The target is 23S rRNA (Uracil(1939)-C(5))-methyltransferase RlmD from unclassified Ignavibacteriota, possibly just one domain of it.

Target sequence: MVAWDLYCGTGSIALPAAKRVKEMHGVELVESSISDAKVNAELNGIKNTTFQVADLHAKDTPELLDKLPKPDVIFIDPPRAGMHTNLVEHLLTVNAPKIVYVSCNPSTQARDCQLLGEKYKVVSVLPVDMFPQTYHIESIAVLERI

Starting minibinder: QSSEEEKKFIELFREGLEPIAKAKNIEEFFEYADEAFEKMVELGADLRSLLRFIILIMAFVPEEDLEEAEKKIRKLFKKYKKKAEEREKRRKKQ

Computed backbone of the complex, before any changes:
């Protein structure tokens, strides 16, 4: 099983998930976050990961992602604005069997899941109430290829 | 989220991640998850650590078990919210 972690930050999803997969490939815009992800991998003895700096909203994103091994599962934890349309369109081309979409913004998550609906069905949505007094909810959507 | 908080999260689960990675069914997933969450509450870990663990469960549990997994996650979250409240009461008495 090959996995991608898009918008991976410091590897908070990628590194624990790396134990369940053959290869894990993380992509993140912020250079210092990627540097920290590599340190975190070393500190935890995780050796099946790659981490690279890239702007997932850039026009050359498809070429960059196409150099990675074909994924069986894609983890996506985008910013509040969600994904740029060009990334969503490319994910349809990548055609991974499974997408796990983590979001703090249900509206952009729903928009992006609707766009992915050409090839994916949402099989589960789990809202997690992180801070009840602040009404901060994180939503985990599991999407599977039709 | 800070780099130091994420290092603590990864270190906390390093010893426990191996059993979860080898879980063969939903019962084993949640047995190992329950043990890990108990340790996290004892160490004062925050709900973001629980979220990352929930993400792993949702990602790797088979599709036919997702509905059951959601029910078990809700029970687990309720249990640890209750335990966190009880820990807070003990801390105030000291």

All structures and binding outcomes here are computed predictions, not measurements.

## Mutant 1: I10V and A23E

The starting binder is our template, the design to beat. Suppose someone swaps in I10V and A23E. Would that be an upgrade for predicted binding?

Result: No, a downgrade. In helix 1, I10 rests against the target's L15, N40 and N44, while the smaller valine reaches P16 and N44. Loop residue A23 grazes the target's R20, but glutamate finds no steady partner. Either edit could be responsible.

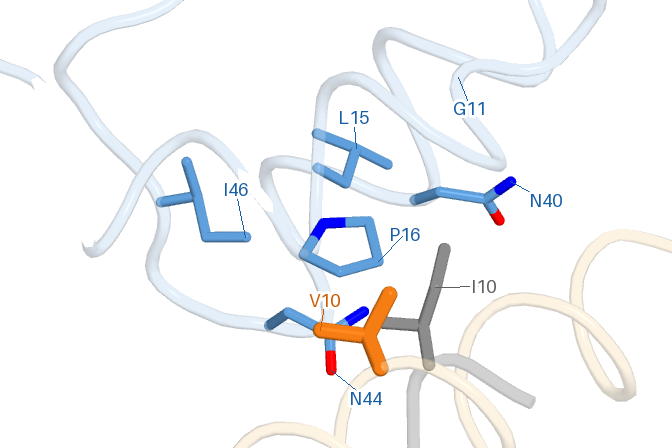
I10V near the target's L15, P16, N40 and N44, with the old side chain gray, the new one orange and target residues blue. Here and below, any dashes link polar atoms that lie close in one sampled model; only those that persist from model to model count as bonds in the text.

## Mutant 2: I10L and I20V

Is a gain, a loss or no change predicted from I10L with I20V?

Result: No change. Leucine keeps the target's L15 and N44 and trades N40 for P16, so a similarly sized hydrophobe seems acceptable. Further along helix 1, V20 lacks the backbone hydrogen bond that I20 makes to the target's R20.

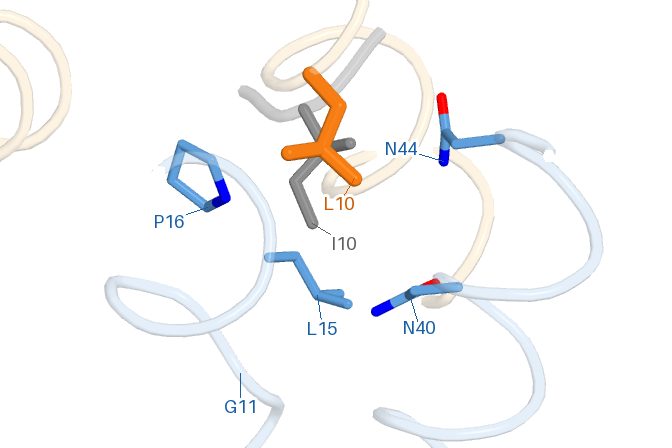
I10L beside the target's L15, P16, N40 and N44.

## Mutant 3: K22M

Would the binder be expected to bind better or worse after K22M?

Result: Neither, it should be similar. Late in helix 1, K22 only brushes the target's R20, and methionine makes no lasting contact. There is apparently little to lose here.

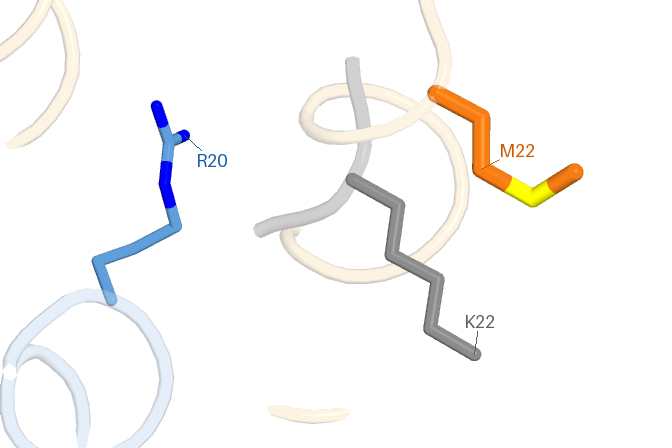
K22M and the target's R20.

## Mutant 4: I20V and E63R

Should we expect I20V with E63R to boost binding?

Result: No, expect no change. V20 again lacks the bond to the target's R20. Loop residue E63 forms a salt bridge with the target's K121 but sits near the like-charged E144; arginine pairs with E144 instead and touches V123. Exchanging one salt bridge for another may simply break even.

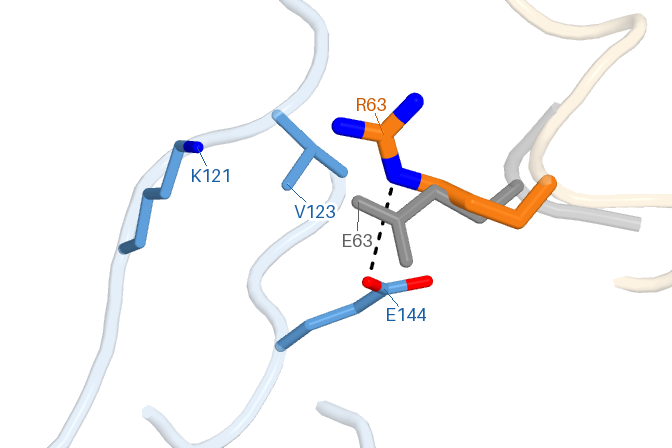
E63R with the target's K121, V123 and E144.

## Mutant 5: K7R

Is the K7R mutant expected to keep, gain or lose binding?

Result: Likely to keep it. K7 in helix 1 lies against the target's N40 and L43, and arginine retains only L43. Both side chains are long and positive, which may make them interchangeable here.

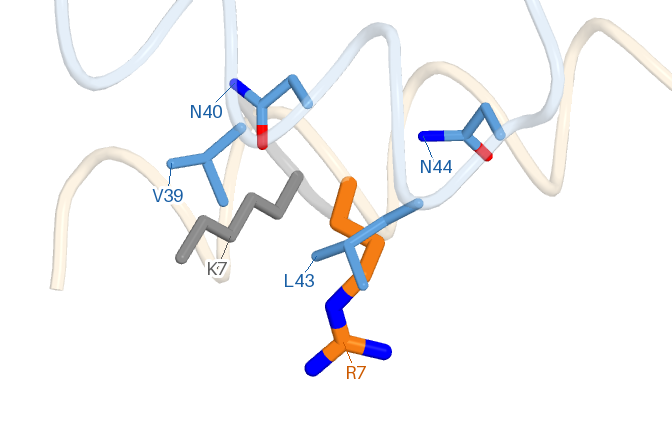
K7R near the target's N40, L43 and N44.

## Mutant 6: Q1P

Suppose we swap in Q1P. Would predicted binding get an upgrade?

Result: No, more of a wash. Neither glutamine nor proline at the binder's N-terminus holds a contact with the target.

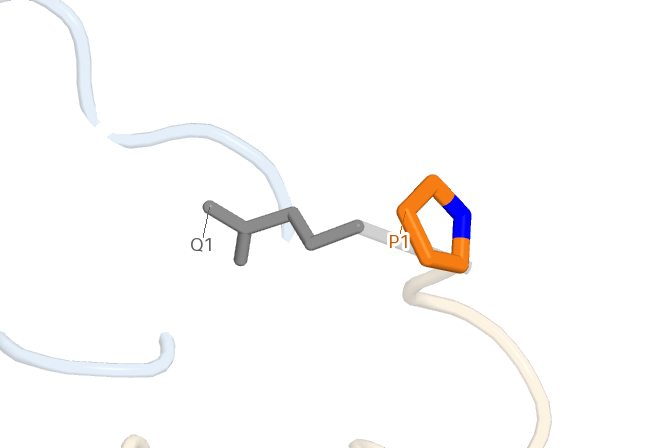
Q1P, with the old binder laid onto the new pose and no target residue close enough to draw.

## Mutant 7: M58Q

Gain, loss or no change in modelled binding from M58Q?

Result: Loss. M58 in helix 3 nestles against L126, I140 and V142 on the target's strands. Glutamine keeps these neighbours and even adds a hydrogen bond to S124. That bond probably cannot repay the cost of stripping water from a polar amide in hydrophobic surroundings.

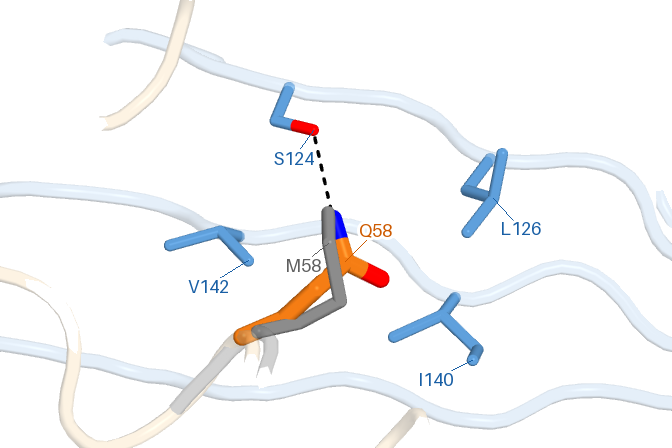
M58Q among the target's S124, L126, I140 and V142.

## Mutant 8: A59V

Is binding predicted to be better or worse after A59V?

Result: Much worse. Both residues, in helix 3, touch the target's F75 and hydrogen-bond through the backbone to K98, so the local contacts do not explain the drop. Elsewhere, the binder's L17 leaves the target's P16, and I20 and A21 lose their bonds to R20. Perhaps branched valine crowds a tight spot and shifts the binder.

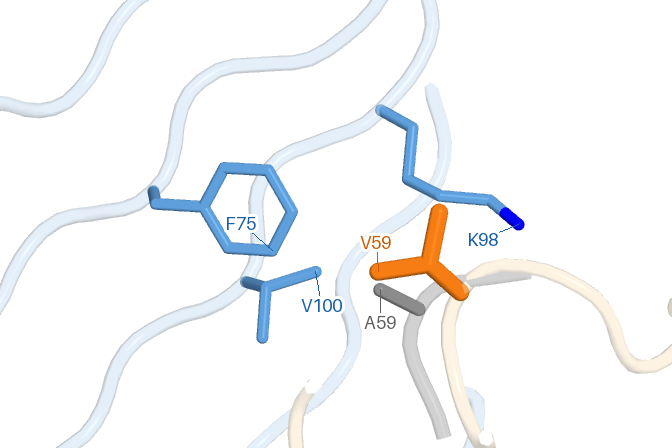
A59V beside the target's F75, K98 and V100.

## Mutant 9: F29Y

Should we expect a boost in binding from F29Y?

Result: No, expect about the same. F29 in helix 2 leans on the target's R20, which tyrosine only skims. The backbone bonds from the binder's I20 and A21 to R20 also go, suggesting that these contacts are dispensable.

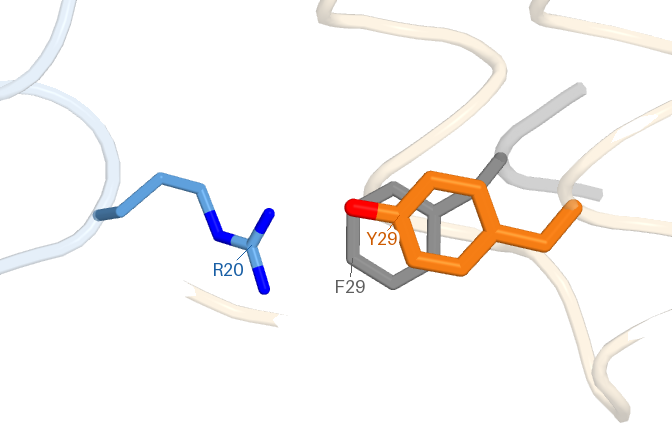
F29Y and the target's R20.

## Mutant 10: I54K

Is I54K expected to keep, gain or lose binding?

Result: Likely to lose a great deal. I54 in helix 3 covers the target's V128 and I140. With lysine, the complex cannot be placed with confidence, so its new contacts are unknown. Burying a charge against these hydrophobic side chains is a plausible cause.

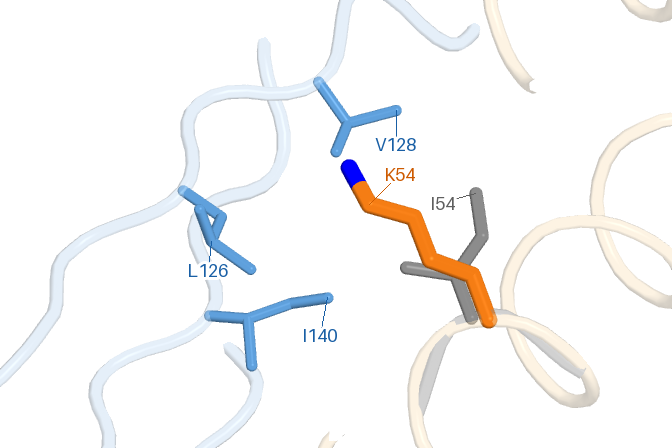
I54K with the target's L126, V128 and I140.

## Mutant 11: E6F and I55L

Suppose E6F and I55L go in together. Is an upgrade in binding predicted?

Result: No, a downgrade. In helix 1, E6 hydrogen-bonds to the target's T10 and touches S12; phenylalanine gives up the bond and spreads over G11, S12, L15 and N40. In helix 3, leucine keeps I55's target partners, I13, F75, V102 and I140, and adds V100. More contact need not mean a better fit, though we cannot tell which edit hurts.

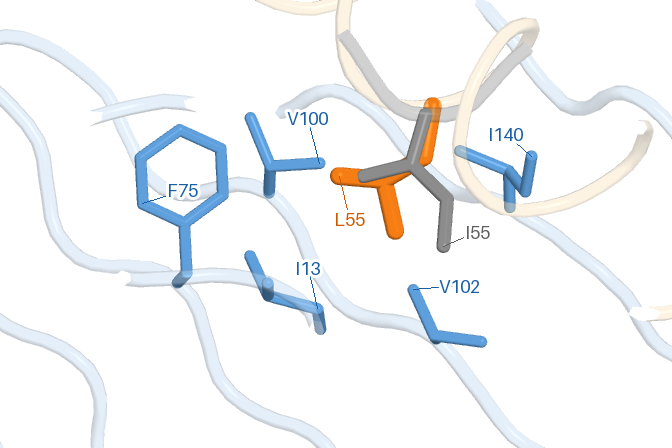
I55L among the target's I13, F75, V100, V102 and I140.

## Mutant 12: I54V

Does I54V bring a predicted gain, a loss or no change?

Result: No change. Valine lets go of the target's V128 but stays on I140. Set beside I54K, this suggests that hydrophobic character matters more here than exact size.

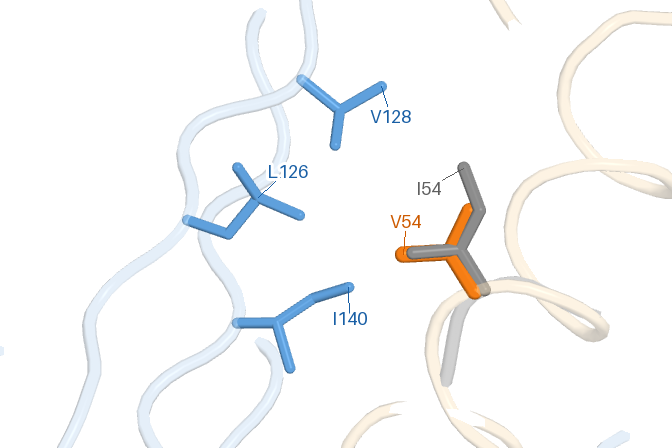
I54V near the target's L126, V128 and I140.

## Mutant 13: R14Q

Would modelled binding be better or worse after R14Q?

Result: Better. R14 in helix 1 hydrogen-bonds to the backbone of the target's L43 and touches N44, whereas glutamine settles against P16 and K19. Removing a positive charge near K19 may help.

The binder's K7, I10 and R52 also pick up the target's N44, P16 and I13, respectively. L17, I20 and A21 lose the same contacts as with A59V, so those losses alone are a poor guide. R14Q is carried forward in the template.

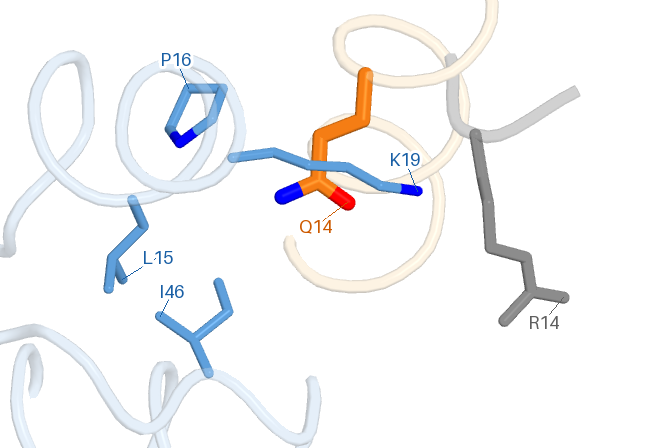
R14Q near the target's L15, P16 and K19, with the old binder laid onto the new pose.

## Mutant 14: R52N and L66S

Should we expect R52N with L66S to boost binding?

Result: No, expect a decline. R52 in helix 3 hydrogen-bonds to the backbone of the target's S12 and lies along S12 and I13; asparagine keeps only I13. L66 in helix 4 meets the target's V123, S124 and V142, while serine scarcely reaches V123. Both edits shed contacts, so this mutant cannot assign the blame.

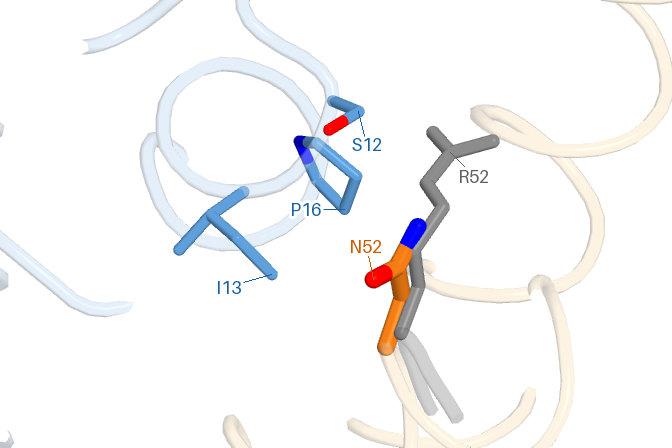
R52N beside the target's S12, I13 and P16.

## Mutant 15: R48H and K81R

Is the mutant with R48H and K81R expected to keep, gain or lose binding?

Result: Likely to keep it. In this template, R48 in helix 3 forms a salt bridge with the target's E138; histidine rests on M130 instead. In helix 4, R81 preserves K81's hydrogen bond to the backbone of the target's D129 and adds contact with P132. The changes may be minor, or may cancel.

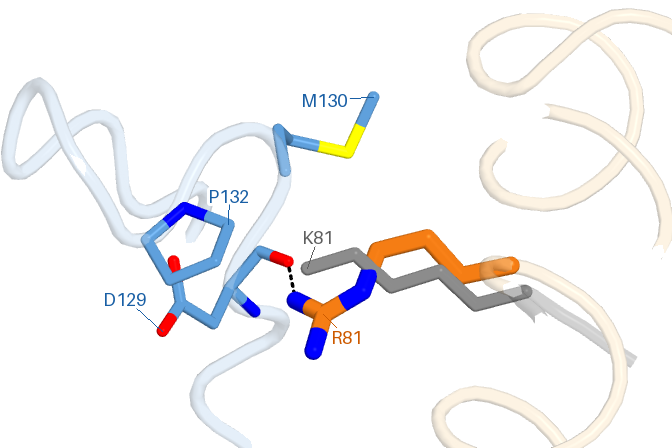
K81R with the target's D129, M130 and P132.

## Mutant 16: F13M and L66S

Suppose we combine F13M with L66S. Would that be an upgrade for predicted binding?

Result: Yes, an upgrade. Methionine in helix 1 touches the target's P16, as F13 does. S66 again gives up L66's hold on the target's S124 and V142 and only grazes V123. Elsewhere, the binder's I54 moves from I140 to L126, A21 meets R20, and R74 bonds to the backbone of V125.

The edited residues' own contacts do not explain the gain, and neither edit can be credited alone. Both join R14Q in the template.

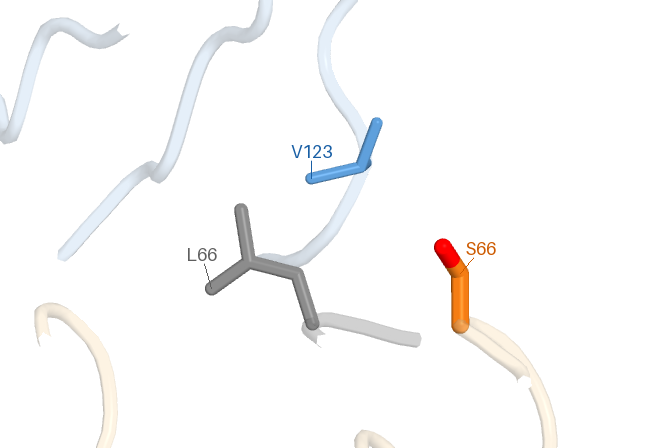
L66S and the target's V123, with the old binder laid onto the new pose.

## Mutant 17: K78E and K81R

Gain, loss or no change in computed binding from K78E with K81R?

Result: Loss. Position 78 in helix 4 has no steady target partner as lysine or glutamate. K81 now only brushes the target's D129, while arginine lies against P132. These contacts give no clear reason for the loss. K81R appears in a neutral pair on the previous template, which casts suspicion on the charge reversal at 78 without proving it.

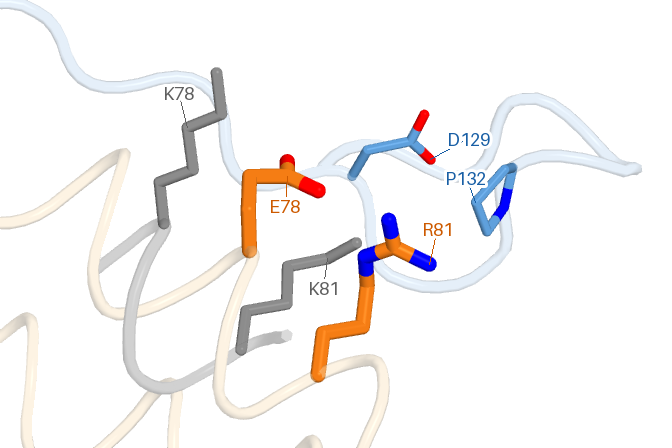
K81R and K78E with the target's D129 and P132.

## Mutant 18: L17R

Would the binder be predicted to bind better or worse after L17R?

Result: Far worse. L17 in helix 1 only lightly touches the target's P16, A17 and R20, and arginine finds no stable partner. The binder's Q14 also loses its hydrogen bond to the backbone of the target's L15 and its contact with P16. Leucine may help seat this helix, a job that would suit a long, charged side chain poorly near the target's positive K19 and R20.

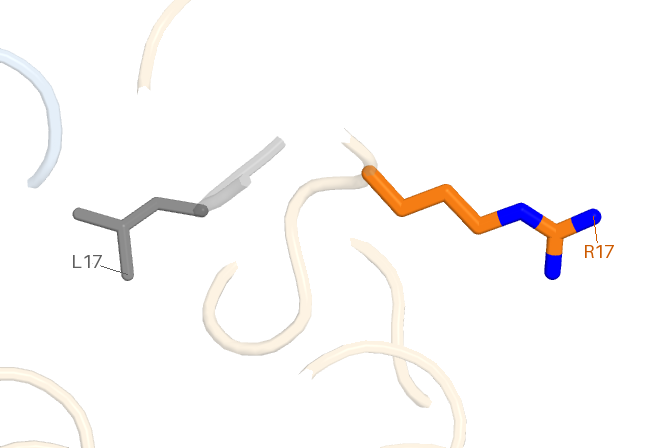
L17R, with the old binder laid onto the new pose and no target residue near enough to draw.

## Mutant 19: R52N

Should we expect R52N by itself to boost binding?

Result: No, expect a decline. Asparagine again keeps the target's I13 but loses S12 and the hydrogen bond to its backbone, presumably because it is too short. With S66 already in the template, this isolates R52N and suggests that it also contributes to the decline in mutant 14.

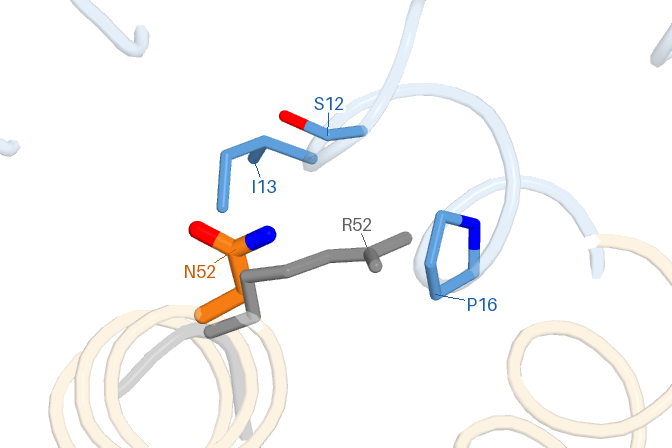
R52N near the target's S12, I13 and P16.

## What this target wants

The best design is mutant 16, carrying F13M, R14Q and L66S. It is predicted to bind far better than the starting binder, with a confidently modelled interface.

Final sequence: QSSEEEKKFIELMQEGLEPIAKAKNIEEFFEYADEAFEKMVELGADLRSLLRFIILIMAFVPEEDSEEAEKKIRKLFKKYKKKAEEREKRRKKQ

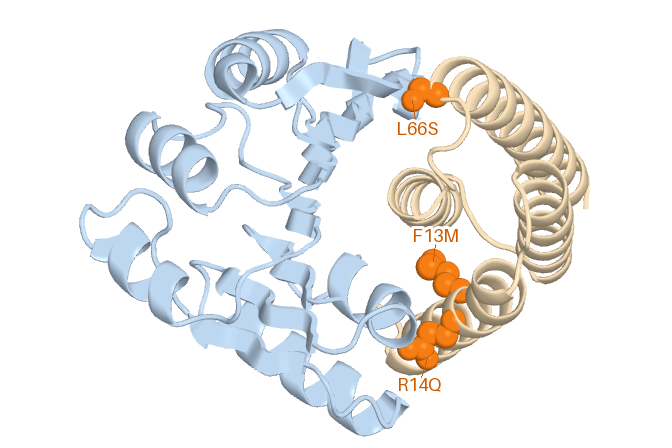
The final complex, with the target pale blue, the binder pale orange and side chains that differ from the start as orange spheres.

The predictions favor a hydrophobic face on helix 3. The binder's L47, L51, I54, I55, L56, M58 and F60 cover a target surface that includes I13, F75, L126, V128, M130, I140 and V142, with F77 joining from helix 4. Position 54 accepts isoleucine or valine, 58 prefers methionine to glutamine, and 59 does best as small alanine. At 52, long arginine is favored, reaching the backbone of the target's S12.

On helix 1, the predictions favor hydrophobic residues at 10 and 13 against the target's P16, leucine at 17, and neutral glutamine at 14 beside the target's K19, which forms a salt bridge with the binder's E18. M13 and S66 are supported only as a pair. Binder positions 1, 7, 22 and 29 tolerate the substitutions tried.

Above all, the predictions argue against a positive charge at binder positions 17 and 54 or extra bulk at 59, and also against a polar side chain at 58 or a short one at 52.